User: What is the target here, and which part of it does the binder face?

Model: It is a toxin from Macrococcus, possibly one domain of a longer protein. The site is largely greasy, with V15, I18, V28, V30, L31, I35, F39, L65, I66 and F90. Tyrosines Y24, Y38, Y48 and Y89 add aromatic surface, and charge comes from K20, K21, E34, E74 and E91. Structures and outcomes alike are a model's computations; nothing here has been measured.

User: These are the sequences I have.
Target: MPYGLSGLYLGNPNVILIKKKLPYKKSVEVLSEEIGHYFTSAGDITDYKKNAKQEAQARRKGYELIVNFDSLIEAWKFGIHNLYGMAEYFEVSQDFIMKSIDHLKQKYGLVVMHNNYRILLDPLNITQFHEVY
Starting binder, a two-helix minibinder: NRTLRRLLSMLAEILPDLAEQEERAEREAAESGSEEDREKVEIVREVKEELAELYDQAAASLQ

Modelled complex:
Amino acid sequence: MPYGLSGLYLGNPNVILIKKKLPYKKSVEVLSEEIGHYFTSAGDITDYKKNAKQEAQARRKGYELIVNFDSLIEAWKFGIHNLYGMAEYFEVSQDFIMKSIDHLKQKYGLVVMHNNYRILLDPLNITQFHEVY
Amino acid sequence: NRTLRRLLSMLAEILPDLAEQEERAEREAAESGSEEDREKVEIVREVKEELAELYDQAAASLQ
């Protein structure tokens, strides 16, 4: 990948990365970041490699493609309440999960209400609140 | 494999858009003749080819 150092050398970046067998979780992380670049370029793909700020924005968008409030609620409903289980469920590294949660905290704060769930982001805890039955 | 399947679905929508961007860039380069516009074509084409190859690799790993 043009954005990672593993498997990338001074060649055409698309050729080198395709010829290497990446671990599955790394492939997910790389793909999410590449899609993030597309979305953060605002449809003008010629801008997507401009600078470190745009790369950071693309990475953060990639986090949200994998780890968001809908997918966190889904994981929680399957009983996945810890970092190790999250990494297995989302098919990414634990580091990716931690950075994704940190991104959500910075963007939305520590308490979020979403679809009748209360989401606490530090430490992570999700409860379904008050339903009329 | 759910995560990878969701990302592949997004790519399937993105790749046609990149093909349209490539065609537009090619028309603009042909009209202007400028080196800057020819460079745009190369960038769009490279990104499209990278994502298409990633799509193929990831889809093959699901088989």
What does the starting binder touch?

Model: That can't be said. The model gives it no dependable pose, so its contacts are unknown. It serves as the first reference, and a swap is carried forward only if it is predicted to improve on the reference.

User: Take L18Y first, on the binder's helix 1.

Model: L18 is a greasy residue whose partners are unknown in this reference. The swap is predicted to be tolerated, with no real change, so the reference stays. Y18 has no reliable placement either. Tyrosine is also large and partly greasy, which may be why little changes.

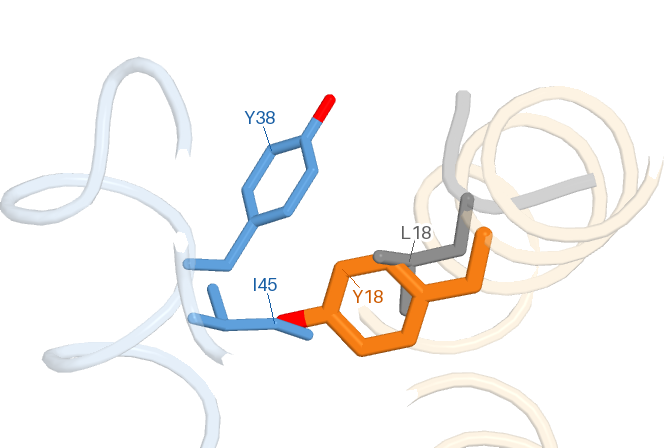
L18Y on the binder, with the old side chain gray, the new one orange, and target residues Y38 and I45 blue. These views use one predicted model apiece and draw its polar contacts as dashes; the text counts only contacts that most of the models share.

User: Next, a round with I14V, D17N and L18A on helix 1 and E53A on helix 2?

Model: The old contacts are again unknown. Two greasy side chains shrink and two acids lose their charge. Together the swaps are predicted to be damaging, and the reference is kept. The new residues have no trustworthy pose, and the round can't show which swap is responsible. Lost greasy bulk is one plausible contributor.

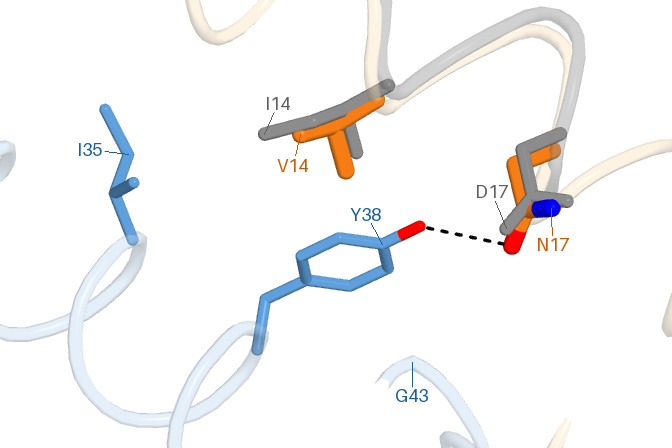
I14V and D17N on the binder, near target residues I35, Y38 and G43.

User: What about E46S, alone on helix 2?

Model: E46 is a charged residue with no contact that can be assigned. Replacing it is predicted to be neutral, so the reference doesn't move. S46 can't be placed with confidence. The likely reading is that a negative charge matters little at this position.

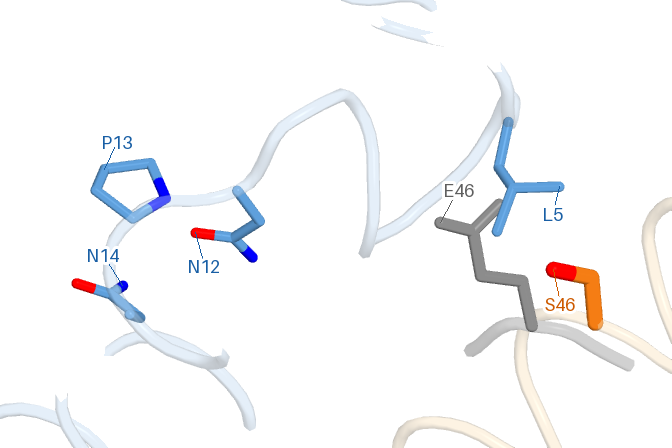
E46S on the binder, with target residues L5, N12, P13 and N14.

User: Then N1K in the leading loop, with R2K, L11M and Q21E on helix 1?

Model: What the old four touch is unknown. The set is predicted to be tolerated, about level with the reference, which stays. This variant does have readable contacts. The backbone of K1 hydrogen-bonds to the target's Y24 and E91; K2 rests against Y89 and bonds to E91 through its backbone; M11 sits against L31 and I35; E21 only grazes I45. Most of these swaps keep the character of the side chain, which may explain the small effect.

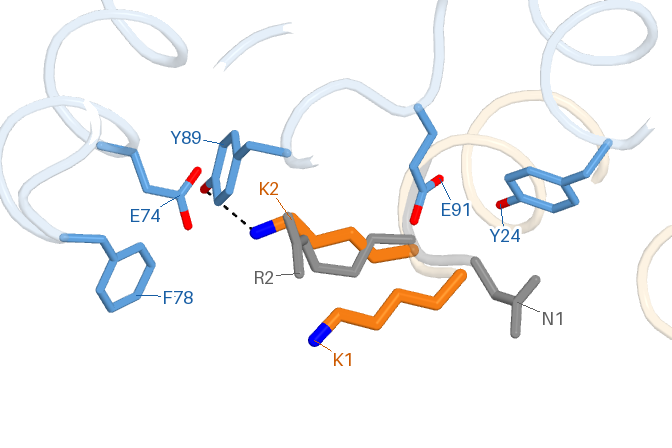
N1K and R2K on the binder, with target residues Y24, E74, F78, Y89 and E91.

User: How about R2F and R6N on helix 1, with K40D and E50Y on helix 2?

Model: No old contacts can be assigned. The round removes three positive charges and one negative one. It is predicted to be damaging, so the reference holds. The new side chains have no clear positions, and the swaps can't be separated. The lost positive charge may contribute, since the site includes several acids.

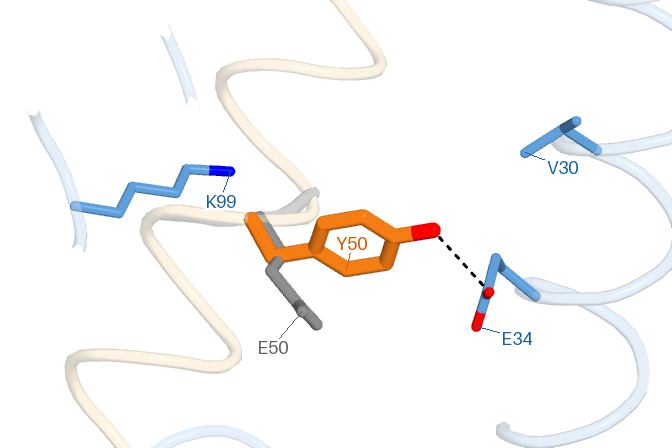
E50Y, with the old binder laid onto the new pose, near target residues V30, E34 and K99.

User: Now L7I and L11F on helix 1, with E50N and L54W on helix 2?

Model: Three of the old residues are greasy and one is acidic, all with unknown partners. The combination is predicted to be damaging and isn't carried forward. No new contacts can be read. The three greasy positions stay greasy, so a change of shape or size may be at fault, but no single swap can be blamed.

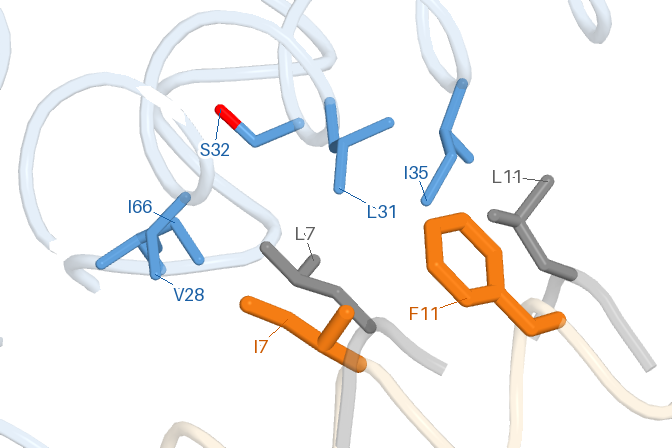
L7I and L11F on the binder, with target residues V28, L31, S32, I35 and I66.

User: And L7S alone?

Model: L7 is a greasy helix 1 residue, still without a mapped partner. This swap is predicted to be damaging, so L7 remains in the reference. S7 has no settled pose. Serine is small and polar, so the probable cost is lost greasy bulk.

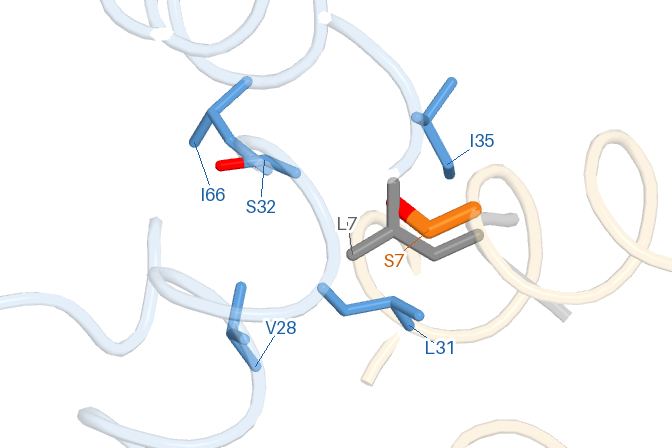
L7S on the binder, with target residues V28, L31, S32, I35 and I66.

User: What of L11E and Q21I on helix 1, with L51I and E53Q on helix 2?

Model: The old contacts remain unknown. The set is predicted to be damaging, and the reference stands. None of the new residues can be placed. L11E puts a charge where a greasy side chain was, a plausible problem, though the other three swaps came with it.

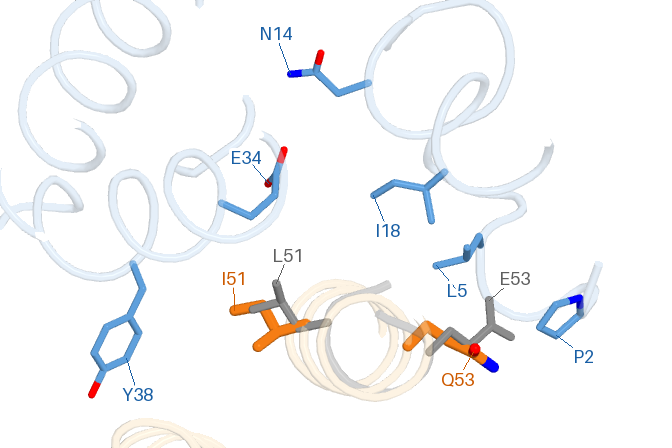
L51I and E53Q on the binder, with target residues P2, L5, N14, I18, E34 and Y38.

User: Next is N1A in the loop with I43F on helix 2.

Model: Neither N1 nor I43 has a known contact. The pair is predicted to be advantageous and becomes the new reference. F43 now packs against the target's I45 and Y48, while the backbone of A1 hydrogen-bonds to Y24 and E91. An aromatic ring beside Y48 is a likely help, but the two swaps aren't tested apart.

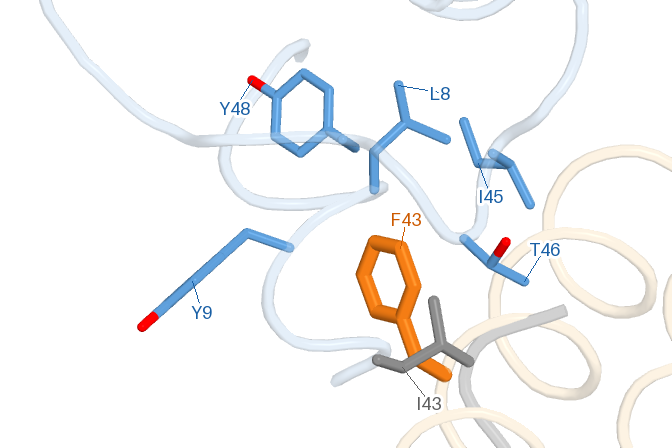
I43F on the binder, with target residues L8, Y9, I45, T46 and Y48.

User: With that reference, what about T3Y on helix 1?

Model: T3 is well engaged: its side chain hydrogen-bonds to E91 and to the backbone of F90, its backbone also bonds to E91, and it packs on E91. Changing it is predicted to be damaging, so T3 stays. Y3 has no dependable pose. Tyrosine is much larger than threonine, and that bulk may not suit this spot.

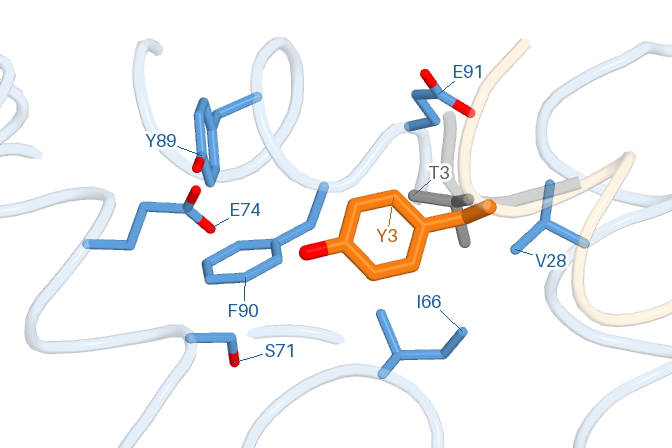
T3Y on the binder, with target residues V28, I66, S71, E74, Y89, F90 and E91.

User: And S61F, near the end of helix 2?

Model: S61 makes no steady contact with the target. The swap is predicted to be strongly advantageous and is carried forward. F61 packs against P23 and Y24. Elsewhere, the backbone of L4 gains a hydrogen bond to E91, while T3 loses its side-chain bond to E91 and E50 loses a salt bridge with K19. The likely gain is a greasy aromatic surface where a small polar residue did nothing.

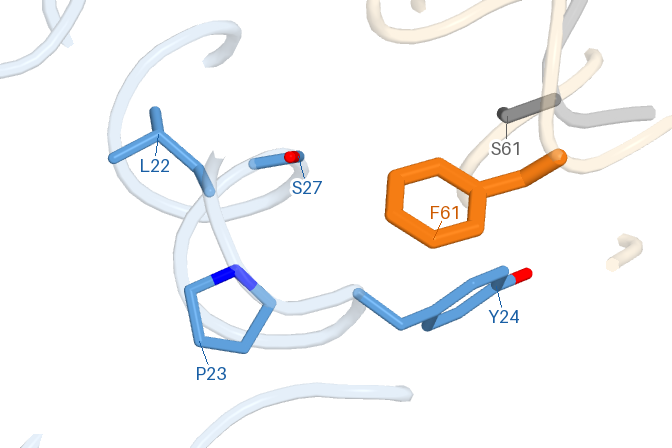
S61F on the binder, with target residues L22, P23, Y24 and S27.

User: Now T3I on helix 1, with L51H, A58S and A60E on helix 2?

Model: T3 packs on I66 and E91, with hydrogen bonds to E91 and to the backbone of F90. L51 lies against E34, A58 brushes L31, and A60 touches nothing steadily. The group is predicted to be advantageous and becomes the reference. I3 packs on F90 and E91 and keeps its backbone bond to E91. H51 and S58 make only light contacts, while E60 forms a salt bridge with K21. That pairing of opposite charges may help, but the round doesn't isolate it.

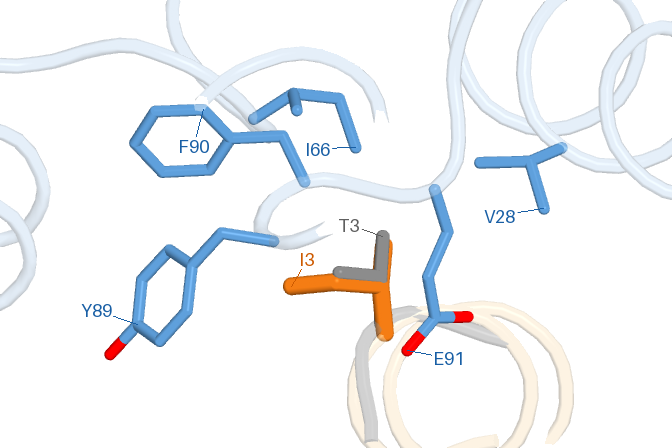
T3I on the binder, with target residues V28, I66, Y89, F90 and E91.

User: What about L4N, I14F and D17E on helix 1, with E53W on helix 2?

Model: L4 packs on Y24 and V28 and bonds to E91 through its backbone. I14 sits against I35 and Y38, D17 hydrogen-bonds to Y38, and E53 lies against I18. Together the swaps are predicted to be severely damaging, and the reference is unchanged. No reliable pose remains. Polar N4 in a greasy pocket may be part of it, but the fault can't be assigned.

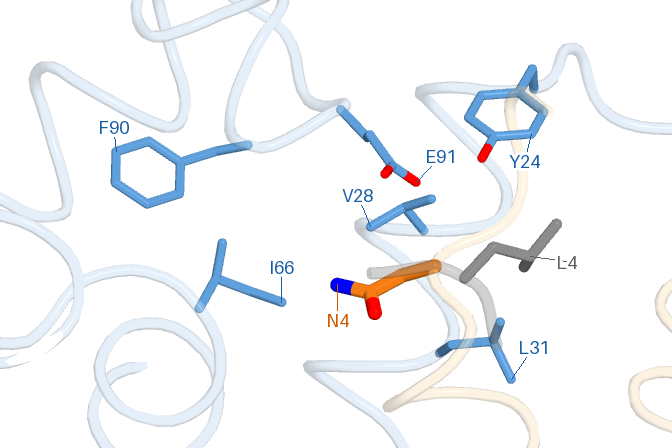
L4N, with the variant laid onto the earlier design's pose, near target residues Y24, V28, L31, I66, F90 and E91.

User: And L4F by itself?

Model: The old L4 contacts are those just described: Y24, V28 and a backbone bond to E91. This swap, too, is predicted to be severely damaging, so L4 stays. F4 actually touches more, packing on Y24, S27, V28 and L31, but its backbone bond moves from E91 to Y24. A1 also loses its bond to E91, L8 its packing on L31, and I14 its packing on I35. The larger ring probably disturbs its neighbors.

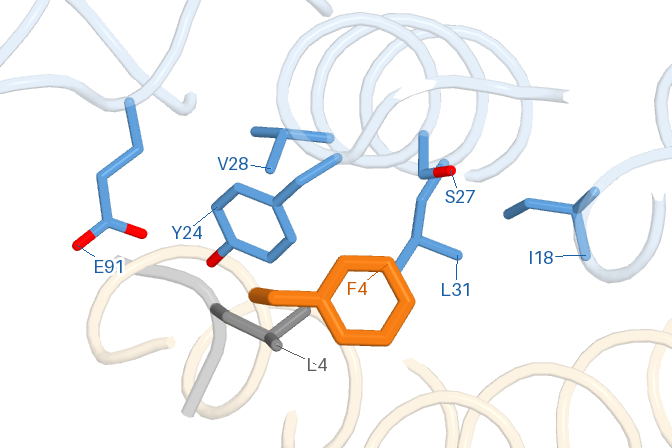
L4F on the binder, with target residues I18, Y24, S27, V28, L31 and E91.

User: How about A1K in the loop with E42T on helix 2?

Model: The backbone of A1 bonds to Y24 and E91, while E42 has no steady contact. The pair is predicted to be damaging, so both old residues remain. K1 packs on Y24 and keeps the backbone bond to E91, but loses the one to Y24. T42 and E39 now meet the target's Y3. The lost bond may matter, though the two swaps can't be separated.

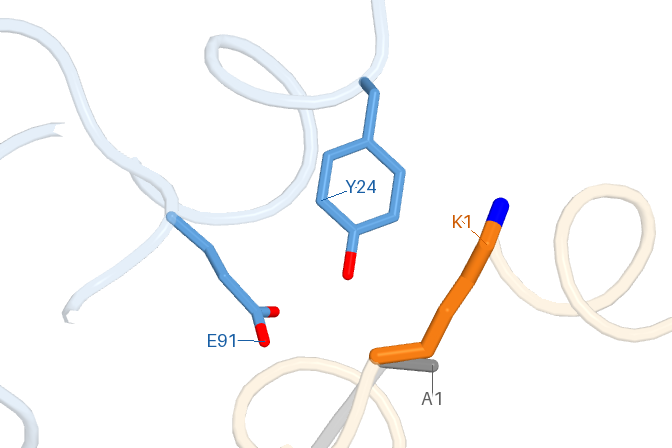
A1K on the binder, with target residues Y24 and E91.

User: R6M and E20V, both on helix 1?

Model: The R6 side chain hydrogen-bonds to the backbone of L65; E20 touches nothing steadily. This round is predicted to be tolerated, with no meaningful change, and the reference is kept. M6 only skims L65, V20 stays free of contact, and the binder's M10 now packs on L65. That greasy contact may offset the lost hydrogen bond.

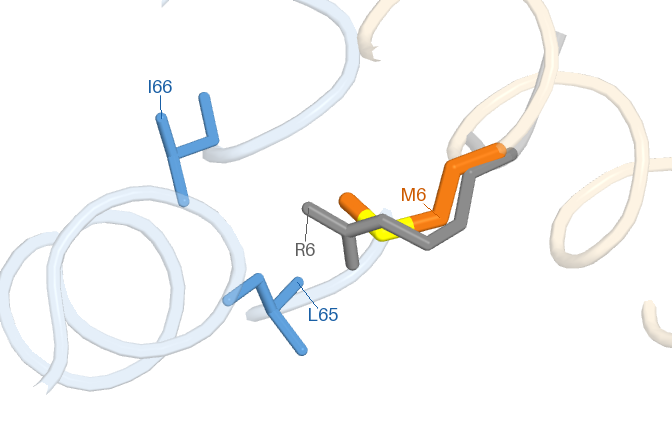
R6M on the binder, with target residues L65 and I66.

User: Then L18Q on helix 1, with K40V, E42R and F61W on helix 2?

Model: L18 packs on Y38 and I45, K40 on T46, and F61 on P23 and Y24; E42 is idle. The set is predicted to be severely damaging and is dropped. The whole pose shifts. Q18 moves to V15 and the backbone of I16, V40 makes only faint contacts, R42 makes none, and W61 merely brushes S27. Polar Q18 in a greasy spot may contribute, but no swap is isolated.

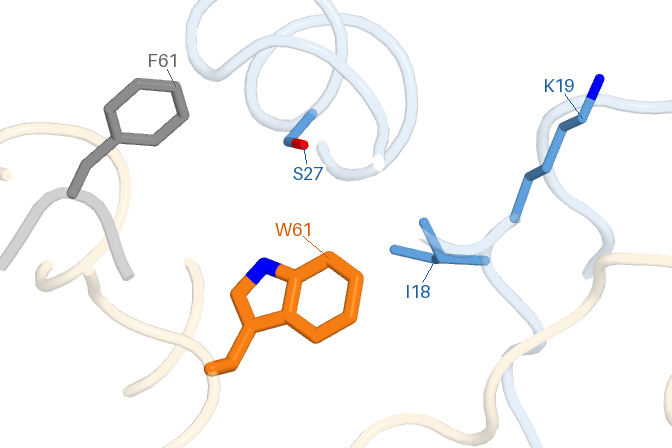
F61W, with the old binder laid onto the new pose, near target residues I18, K19 and S27.

User: What about L4M and L18F on helix 1, with Q57R and F61W on helix 2?

Model: L4, L18 and F61 have the contacts already given, and the Q57 side chain hydrogen-bonds to the backbones of I18 and L22. Again the prediction is severely damaging, so the reference stands. M4 packs on Y24, S27 and V28 but loses its backbone bond to E91. F18 and W61 keep their old partners, and R57 reaches the backbone of L17 instead. I14 and L54 each lose a greasy contact. These changes look too modest to explain so large a drop.

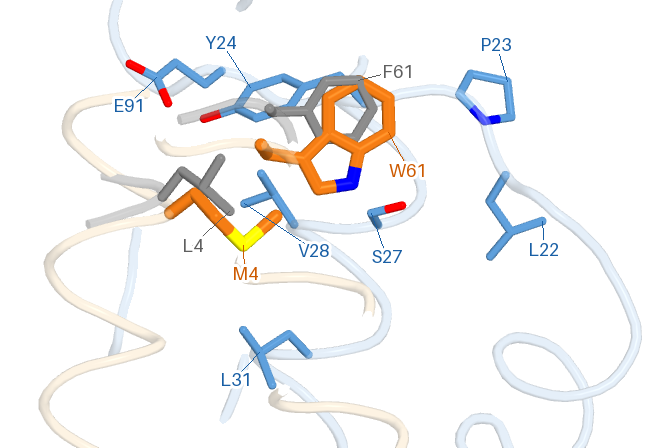
L4M and F61W on the binder, with target residues L22, P23, Y24, S27, V28, L31 and E91.

User: And V47I on helix 2?

Model: V47 packs on I45. The swap is predicted to be tolerated, level with the reference, so V47 is retained. I47 keeps I45 and adds Y9. Both side chains are greasy and similar in size, which fits the small effect.

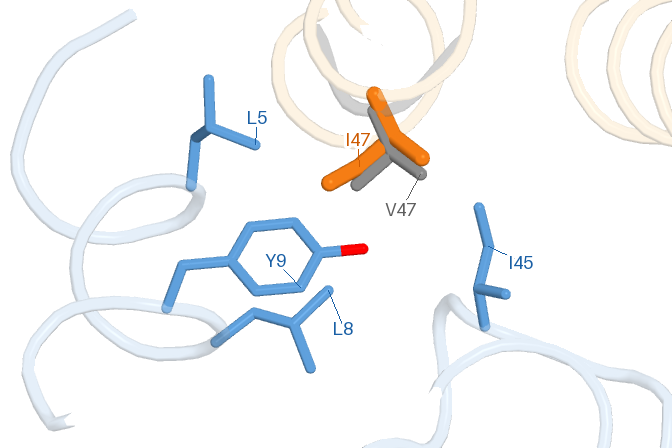
V47I on the binder, with target residues L5, L8, Y9 and I45.

User: Which design comes out on top?

Model: The one from the round with T3I, L51H, A58S and A60E, which also carries N1A, I43F and S61F. It is predicted to be far better than the starting binder, with a confident interface.
Final binder: ARILRRLLSMLAEILPDLAEQEERAEREAAESGSEEDREKVEFVREVKEEHAELYDQSAEFLQ

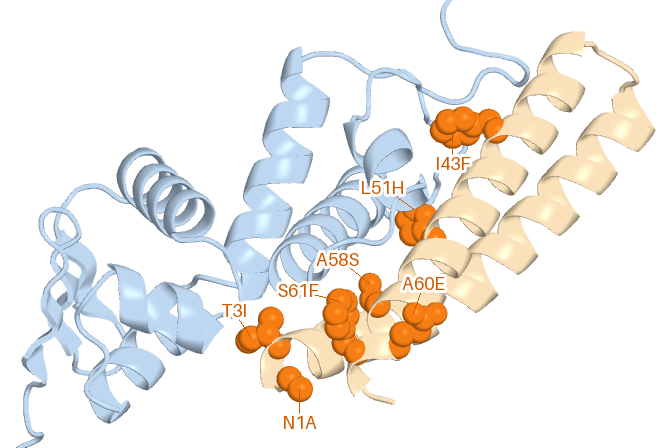
The whole final complex, with the target pale blue, the binder pale orange, and the side chains that differ from the start as orange spheres.

User: So what does this target want from a binder?

Model: The predictions favor a greasy face on helix 1. L4 sits against Y24 and V28, L7 reaches V28, L31, I35 and I66, and I14 and L18 meet Y38. Keep leucine at 4: phenylalanine alone is predicted to be severely damaging, and asparagine and methionine both appear in failed groups. Avoid serine at 7.

On helix 2, phenylalanine at 61 has the clearest support, packing on P23 and Y24. Tryptophan there appears only in failed groups, so it is doubtful rather than excluded. F43, against L8, I45 and Y48, is favored too, though it arrived with N1A. Position 47 accepts valine or isoleucine.

At the start of the binder, backbone bonds to Y24 and E91 recur, and small A1 is compatible with them. At position 3, avoid tyrosine; isoleucine fits within a successful group.

Polar residues are best matched to particular partners: R2 with E74, E60 with K21, D17 with Y38, and Q57 with the backbones of I18 and L22. Their separate value is untested. R6 looks less essential, since methionine is tolerated there alongside E20V.